Stepwise mutation of a nanobody against a Streptomyces HPt domain-containing protein

The starting design was a 114-residue nanobody that sat with all three complementarity-determining regions (CDRs) against a mostly helical surface of its target, an HPt domain-containing protein from Streptomyces.

Target sequence, possibly one domain of the protein: MPTTPVLNPQVVQELVDSLEAPFVIELVNTFLEDSPQLVDQIHQGIQDNETEQVHRAAHTLKSLSKTFGLEQLGPLCQELEKLSAHGELSEGTTSAAKDTETAYRHARQAMADLRQELAPVTAHSSRPRES

Starting nanobody: QVQLVESGGGLVQAEGSLRLSCLVSGDEAILYIRGWYRQAPGKQREFVARIGVRGKTDYADSVRGRFTISKDNSKKTLYLQMGSLQPEDTAVYYCRLLQNPSYWGQGTQVTVSS

Predicted complex (target, then binder):
Amino acid sequence: MPTTPVLNPQVVQELVDSLEAPFVIELVNTFLEDSPQLVDQIHQGIQDNETEQVHRAAHTLKSLSKTFGLEQLGPLCQELEKLSAHGELSEGTTSAAKDTETAYRHARQAMADLRQELAPVTAHSSRPRES
Amino acid sequence: QVQLVESGGGLVQAEGSLRLSCLVSGDEAILYIRGWYRQAPGKQREFVARIGVRGKTDYADSVRGRFTISKDNSKKTLYLQMGSLQPEDTAVYYCRLLQNPSYWGQGTQVTVSS
């Protein structure tokens, strides 16, 4: 059975084909700059029982995820969006936020790696990636 | 939902100038790279210019140096300043949001007479 990727390579390829690498890098930089605040707003909203804050931040992070094909992060953001749409936040919402943060860290690394892959080659060797 | 409305087209003499505008509405449009495309009679729609979320610009070779894309976020408006117009620039001009799903305006006619 196929494993859901952190970052869907076909979505990425479609972005590069339509926008070219420099504009995809601009979008990646926007994700890397703006997304930490959204994760912070989710955690703060859960701490403070601010349901609308969680909902808005989850919605925005879902939209960013869909733009890039972040297929682990996106569905978790959608779940948070649903759990925070009405009523009070629950322990289920807190558990979903923890899962979302874990997926977010992987997404952030994948996006940084993508930026490096798309960057212009300026030397005879590329920096190798290590696990 | 997202809506795009172009304006500013018309008839202009060769070597003249026009400024096209595109009003962009919808919250989903915030993260979109924006651009202008054109379609001359009997031809396929072709890229003209685009502007990134952070302001990076790119132009088709045929318009580079003559056209300038810009945006005003407070007015939610995308612009194309077209200078040194030639008859081959005659086309319907469309604004577009470039990612998936992509969104297109209905177009505005630009006609350049010699």

Numbering is sequential along each chain and follows no antibody scheme. Binder Ile33, Arg50 and Leu98 gathered around target Leu19, with Ile33 also reaching target Phe23 and Leu27, while binder Leu31 rested on target Leu64. Binder Arg50 and Arg54 formed salt bridges with target Glu20 and Glu33, respectively. All structures and outcomes were computed, and none was confirmed by experiment. Each step was made on, and compared with, the best design so far, termed the reference.

1. Mutating leucine 98 to valine and glutamine 99 to glycine in CDR3 made the modelled interaction much stronger. Val98 kept the contact with target Leu19, while Gly99 shed glancing contacts with target Leu19, Leu27 and Thr67. Binder Leu31 gained packing against target Thr30 and Phe68 and a backbone hydrogen bond to Thr67. A less bulky CDR3 may have let CDR1 settle, although neither mutation was tested alone. Both entered the reference.

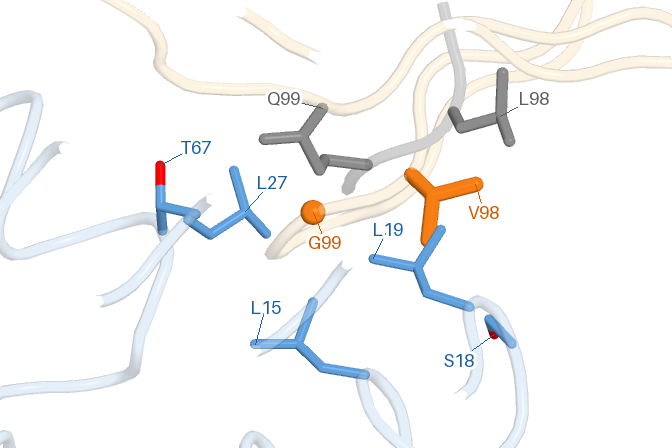
Leucine 98 to valine and glutamine 99 to glycine near target Leu15, Leu19 and Thr67, with old side chains gray, new ones orange and target residues blue. These views use one predicted model apiece and draw its polar contacts as dashes; some don't hold up in repeat predictions, and the text doesn't count them.

2. Leucine 31 to proline with glycine 55 to serine underperformed in silico and was dropped. In CDR1, Pro31 still met target Thr30 and Leu64 but lost Phe68 and the hydrogen bond to Thr67, plausibly because proline is shorter and constrains the backbone. Ser55, like the glycine, only grazed target Glu26.

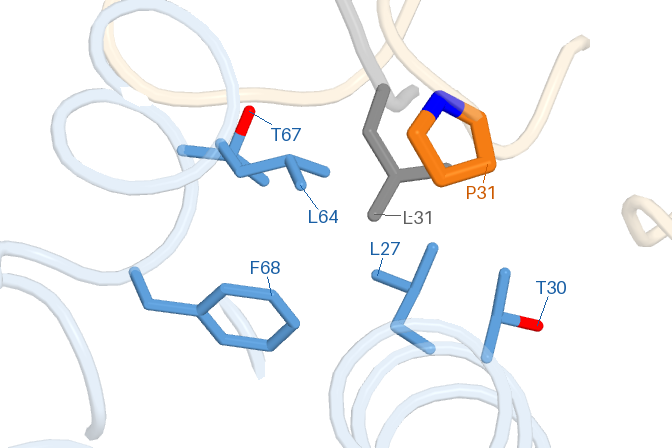
Leucine 31 to proline, with target Thr30, Leu64, Thr67 and Phe68.

3. Lysine 56 to leucine in CDR2 was computed to be favorable and was retained. The lysine had lain against target Phe23 alone, whereas the leucine also covered Pro22 and made a backbone hydrogen bond to Glu26. A branched, uncharged side chain probably suited these two nonpolar rings better.

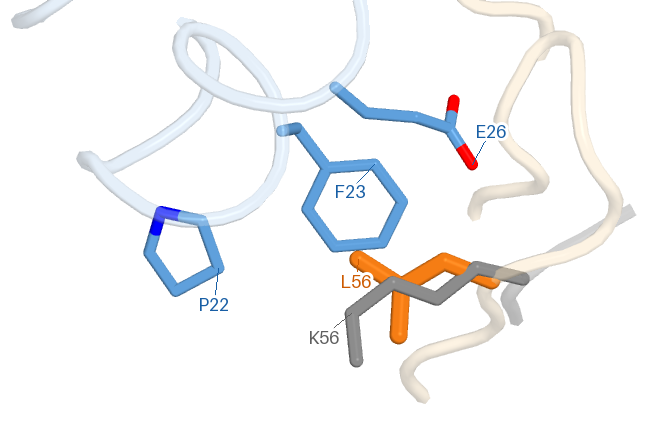
Lysine 56 to leucine, with target Pro22, Phe23 and Glu26.

4. With threonine 57 to asparagine and arginine 96 to tyrosine, the modelled interaction became much weaker, and the reference stood. Position 57 remained peripheral, and Tyr96 in CDR3 gained a hydrogen bond to target Ser18. However, binder Leu31 lost its packing on target Leu27, Thr30 and Leu64, which may have outweighed the polar gain.

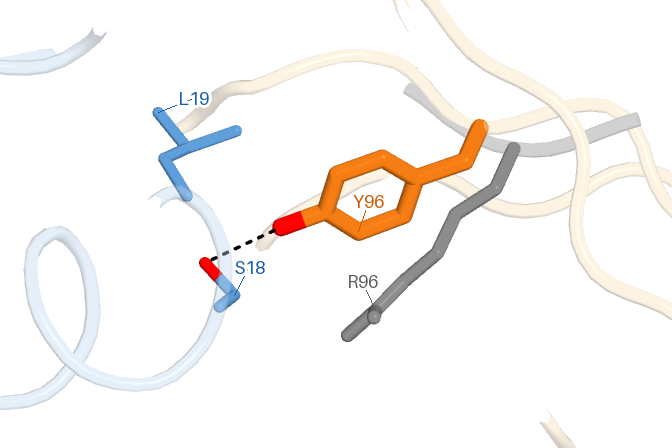
Arginine 96 to tyrosine, with target Ser18 and Leu19.

5. Isoleucine 51 to phenylalanine with threonine 57 to isoleucine was computed to be strongly unfavorable and was discarded. Neither CDR2 position did more than brush target Phe23, before or after. The effect was probably indirect: despite some new contacts elsewhere, binder Leu31 lost target Thr30 and its bond to Thr67, and binder Ile33 lost target Phe23.

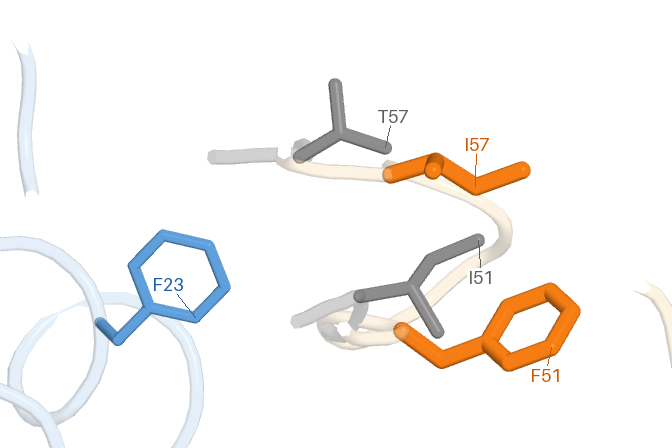
Isoleucine 51 to phenylalanine and threonine 57 to isoleucine, with target Phe23.

6. Asparagine 100 to leucine in CDR3 greatly weakened the modelled interaction and was rejected. The asparagine had touched target Val11 and Thr67 and hydrogen-bonded to the Lys66 backbone. Leucine, whose side chain cannot make that bond, kept only Val11, and binder Leu31 also lost its bond to target Thr67.

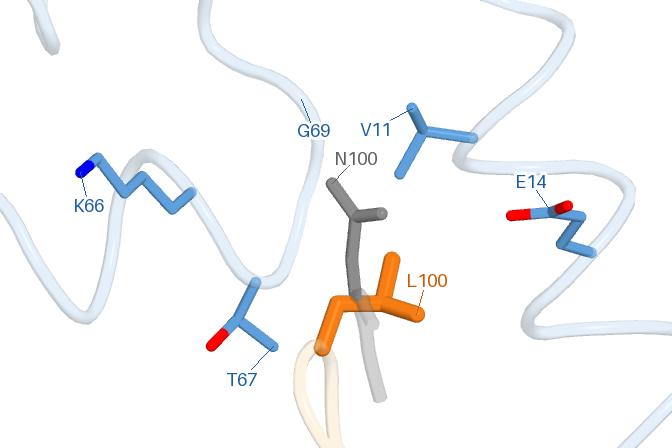
Asparagine 100 to leucine, with target Val11, Lys66 and Thr67.

7. Isoleucine 33 to valine in CDR1 outperformed the reference in silico and was carried forward. Valine preserved the contacts with target Leu19, Phe23 and Leu27, and binder Val53 gained packing against target Glu26 and Leu27. Removing one carbon may have allowed CDR2 to approach more closely.

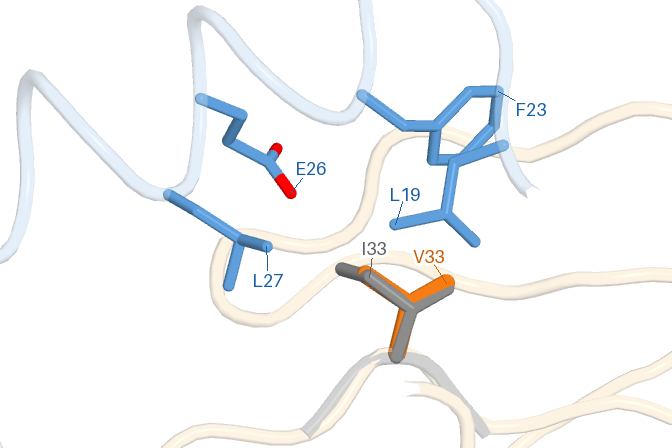
Isoleucine 33 to valine, with target Leu19, Phe23 and Leu27.

8. Isoleucine 30 to serine and arginine 34 to leucine, both in CDR1, strengthened the modelled interaction and were kept. Where the isoleucine had simply leaned on target Ser63, the serine hydrogen-bonded to it through both backbone and side chain and also contacted target Leu64. A small hydroxyl group seemed well matched to this polar spot. Position 34 had no stable target contact in either form, but an indirect contribution could not be excluded.

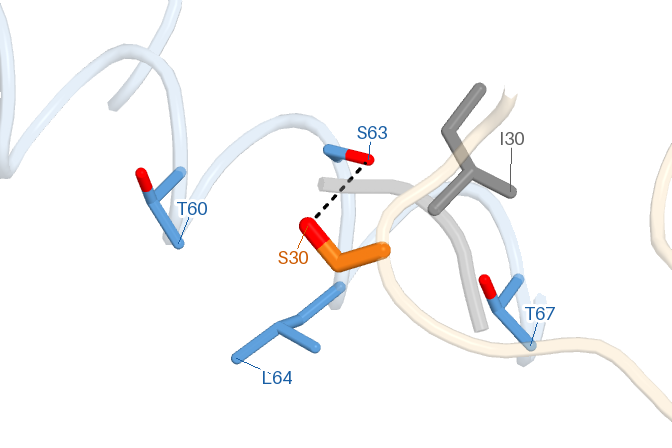
Isoleucine 30 to serine, with target Ser63 and Leu64.

9. Arginine 54 to leucine in CDR2 was computed to be unfavorable and was not adopted. The arginine had formed salt bridges with target Glu33 and Asp34 and hydrogen bonds with Glu26 and Thr30. Leucine offered only packing against target Thr30 and Leu64, and the nanobody shifted, suggesting that the charge pairing helped set its orientation.

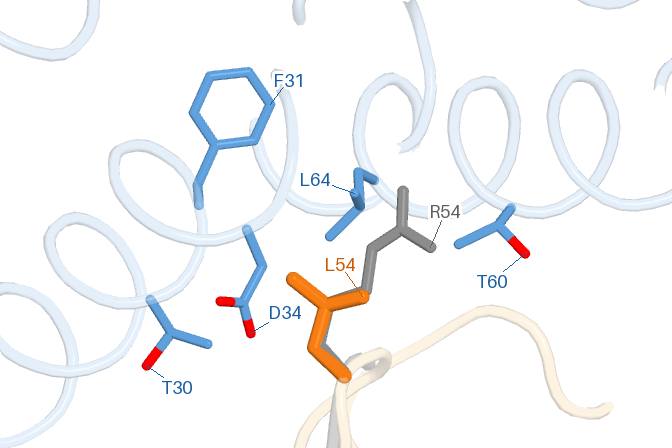
Arginine 54 to leucine near target Thr30, Asp34 and Leu64, with the old binder laid onto the new pose.

10. Asparagine 100 to alanine underperformed in silico, leaving the reference unchanged. Alanine touched target Glu14 in place of Val11 and Thr67 and made no bond to the Lys66 backbone. Together with step 6, this pointed to a role for the polar amide.

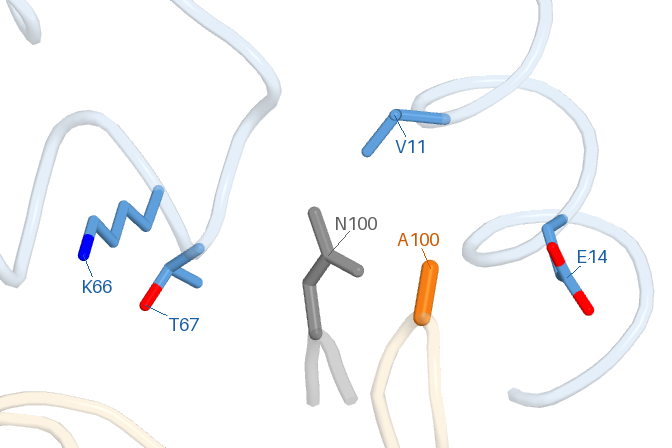
Asparagine 100 to alanine, with target Val11, Glu14, Lys66 and Thr67.

11. Changing leucine 56 to asparagine weakened the modelled interaction, so the leucine stayed. Asparagine held on to target Phe23 but lost Pro22 and the backbone bond to Glu26, and neighboring binder Val53 and Arg54 also lost contacts. As the two side chains are similar in size, polarity was the likelier cause.

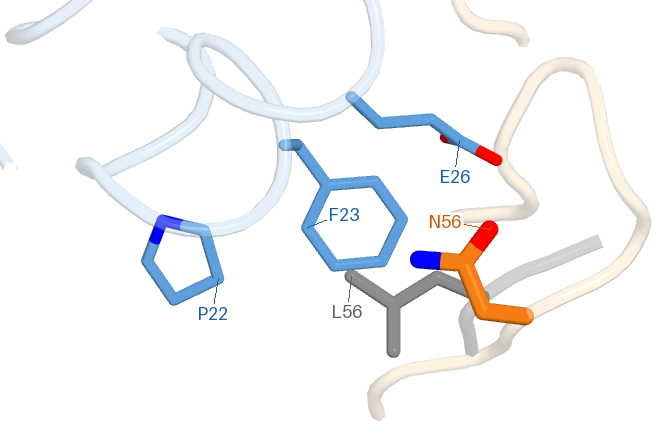
Leucine 56 to asparagine, with target Pro22, Phe23 and Glu26.

12. Alanine 29 to asparagine combined with arginine 54 to leucine was computed to be unfavorable and was set aside. Position 29 in CDR1 only skimmed the target in either form. As in step 9, the salt bridges to target Glu33 and Asp34 disappeared and the pose moved, with binder Leu31 here leaving target Thr30, Leu64 and Phe68.

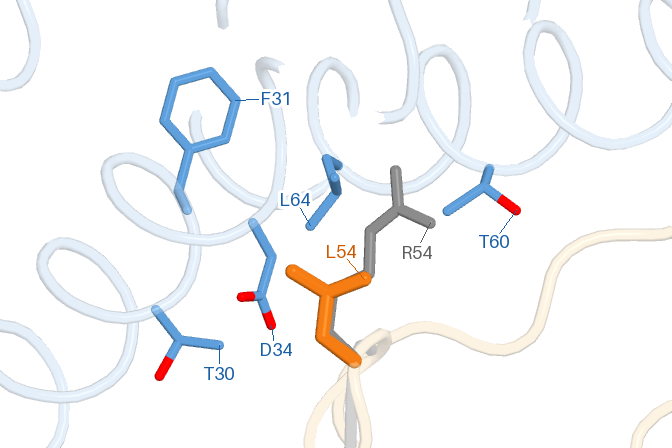
Arginine 54 to leucine near target Thr30, Asp34 and Leu64, with the old binder superposed on the new pose.

13. Valine 53 to arginine with glycine 99 to arginine underperformed by a wide margin in silico, and neither was kept. Arg53 in CDR2 traded packing on target Glu26 and Leu27 for Thr30 and a salt bridge to Asp34, while Arg99 made only marginal contacts. Binder Leu31 lost target Phe68, and binder Val33 lost target Leu19. One or both long, charged side chains may have disturbed the nonpolar fit.

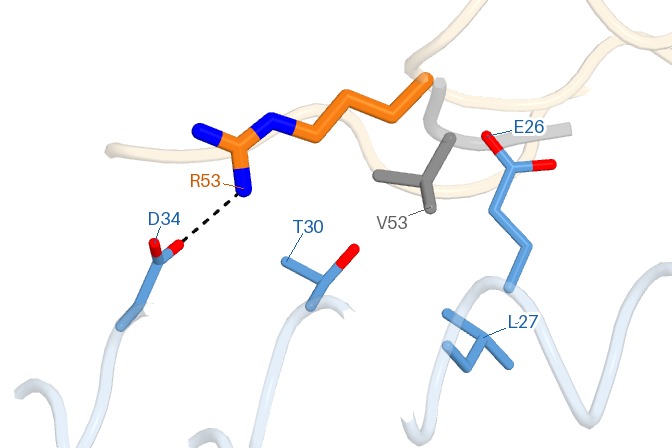
Valine 53 to arginine, with target Glu26, Leu27, Thr30 and Asp34.

14. After mutation of glycine 52 to serine and leucine 56 to tyrosine, the modelled interaction was weaker, and the pair was dropped. Both new CDR2 residues lay against target Phe23, but Tyr56 lacked the contact with target Pro22 and the backbone bond to Glu26. The nanobody moved, perhaps to accommodate the added bulk, and binder Leu31 lost target Thr30 and Leu64.

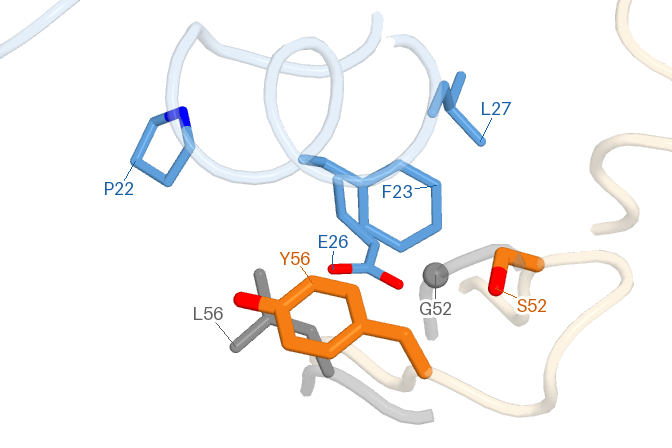
Glycine 52 to serine and leucine 56 to tyrosine, with target Pro22, Phe23 and Glu26.

15. Arginine 50 to valine in CDR2 was computed to be highly unfavorable and was rejected. The arginine had hydrogen-bonded to the backbone of target Ser18 and Leu19 while lying against Leu19 and Phe23. The short, nonpolar valine retained only Phe23. Binder Val53 and Leu56 also lost their bonds to target Glu26, suggesting that Arg50 anchored the loop.

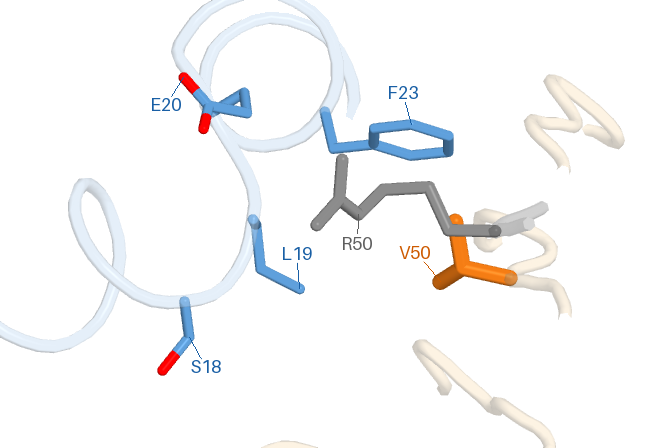
Arginine 50 to valine, with target Ser18, Leu19 and Phe23.

16. Arginine 50 to lysine with valine 53 to isoleucine left the modelled interaction essentially unchanged and did not replace the reference. Lysine kept the bond to the target Leu19 backbone and the Phe23 contact, losing the Ser18 bond but pairing with Glu20. Ile53 kept the valine's contacts and added target Thr30. Both mutations apparently preserved the chemistry that mattered.

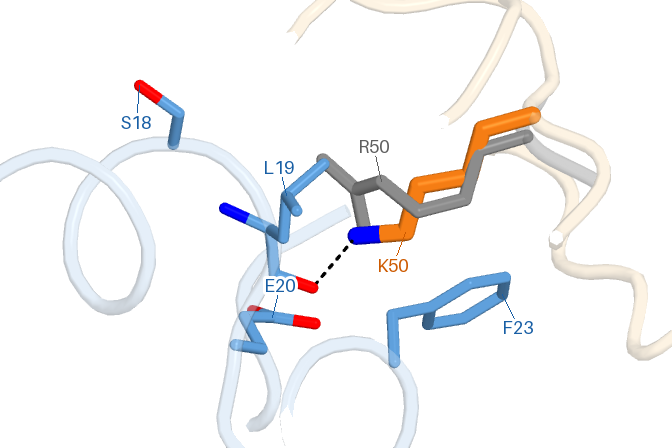
Arginine 50 to lysine, with target Ser18, Leu19, Glu20 and Phe23.

17. Valine 98 to phenylalanine with asparagine 100 to valine underperformed in silico and was discarded. Despite its size, Phe98 met the same target residues, Ser18 and Leu19. Val100 lay against target Val11, Glu14 and Leu15 but lost Thr67 and the Lys66 bond, the likelier cost given steps 6 and 10.

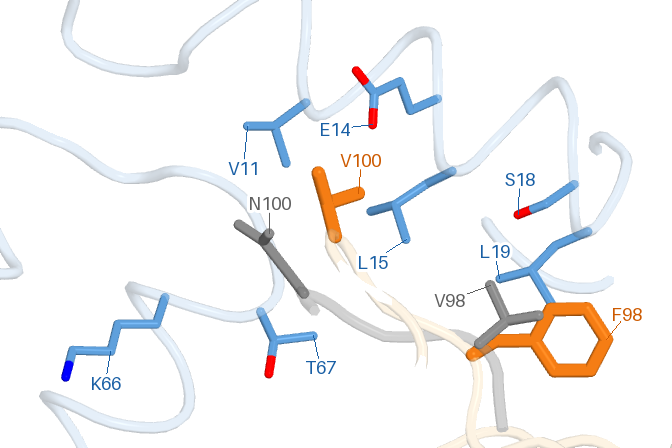
Valine 98 to phenylalanine and asparagine 100 to valine, with target Val11, Ser18, Leu19 and Lys66.

18. Valine 53 to proline was computed to be about neutral, and the reference was retained. Proline, which has no amide hydrogen, lost the backbone bond to target Glu26 but packed against Glu26, Leu27 and additionally Thr30. CDR1 both gained and lost contacts, and these changes may have balanced out.

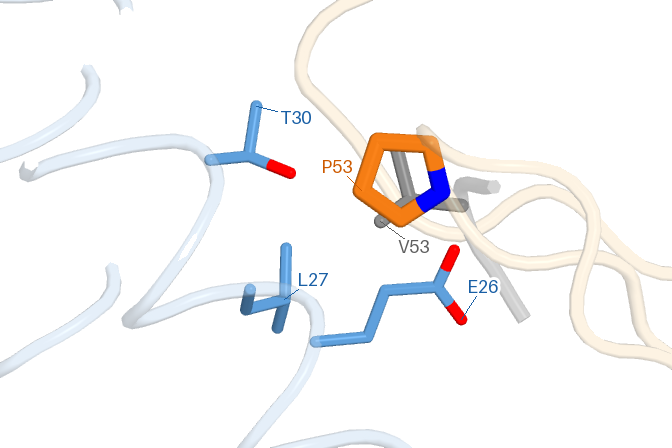
Valine 53 to proline, with target Glu26, Leu27 and Thr30.

The best design was that of step 8, which carried Ser30, Val33, Leu34, Leu56, Val98 and Gly99. It far outperformed the starting nanobody in silico, and its interface was predicted with confidence.

Final nanobody: QVQLVESGGGLVQAEGSLRLSCLVSGDEASLYVLGWYRQAPGKQREFVARIGVRGLTDYADSVRGRFTISKDNSKKTLYLQMGSLQPEDTAVYYCRLVGNPSYWGQGTQVTVSS

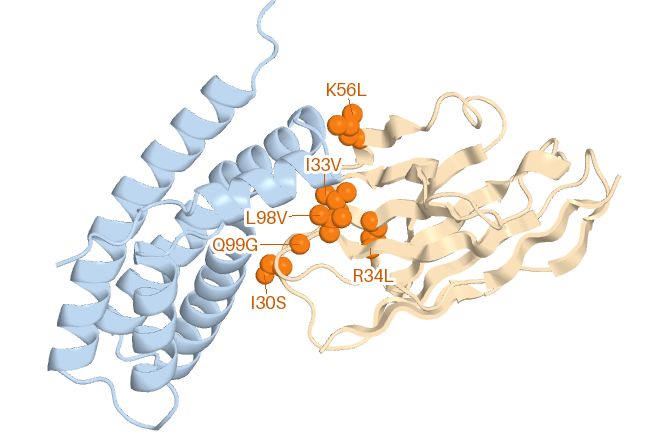
The final complex, with the target pale blue, the binder pale orange and side chains that differ from the start as orange spheres.

Overall, the predictions favored a binder that covered the target's nonpolar surface with modest aliphatic side chains: Leu31 on target Leu64 and Phe68, Val33 and Val98 on target Leu19, and Leu56 on target Pro22 and Phe23. Position 53, over target Leu27, tolerated valine, proline or, alongside Lys50, isoleucine. Around this core they favored specific polar partners: a long, basic residue at 50 for the target Leu19 backbone, arginine at 54 for target Glu33 and Asp34, and asparagine at 100 for the target Lys66 backbone. Serine at 30, facing target Ser63, and the small residues at 98 and 99 were supported only by paired mutations. The predictions argued against nonpolar replacements at 50, 54 and 100, against polar residues at 56 and, less directly, against added bulk in CDR2 or CDR3 and changes that loosened the contacts of binder Leu31.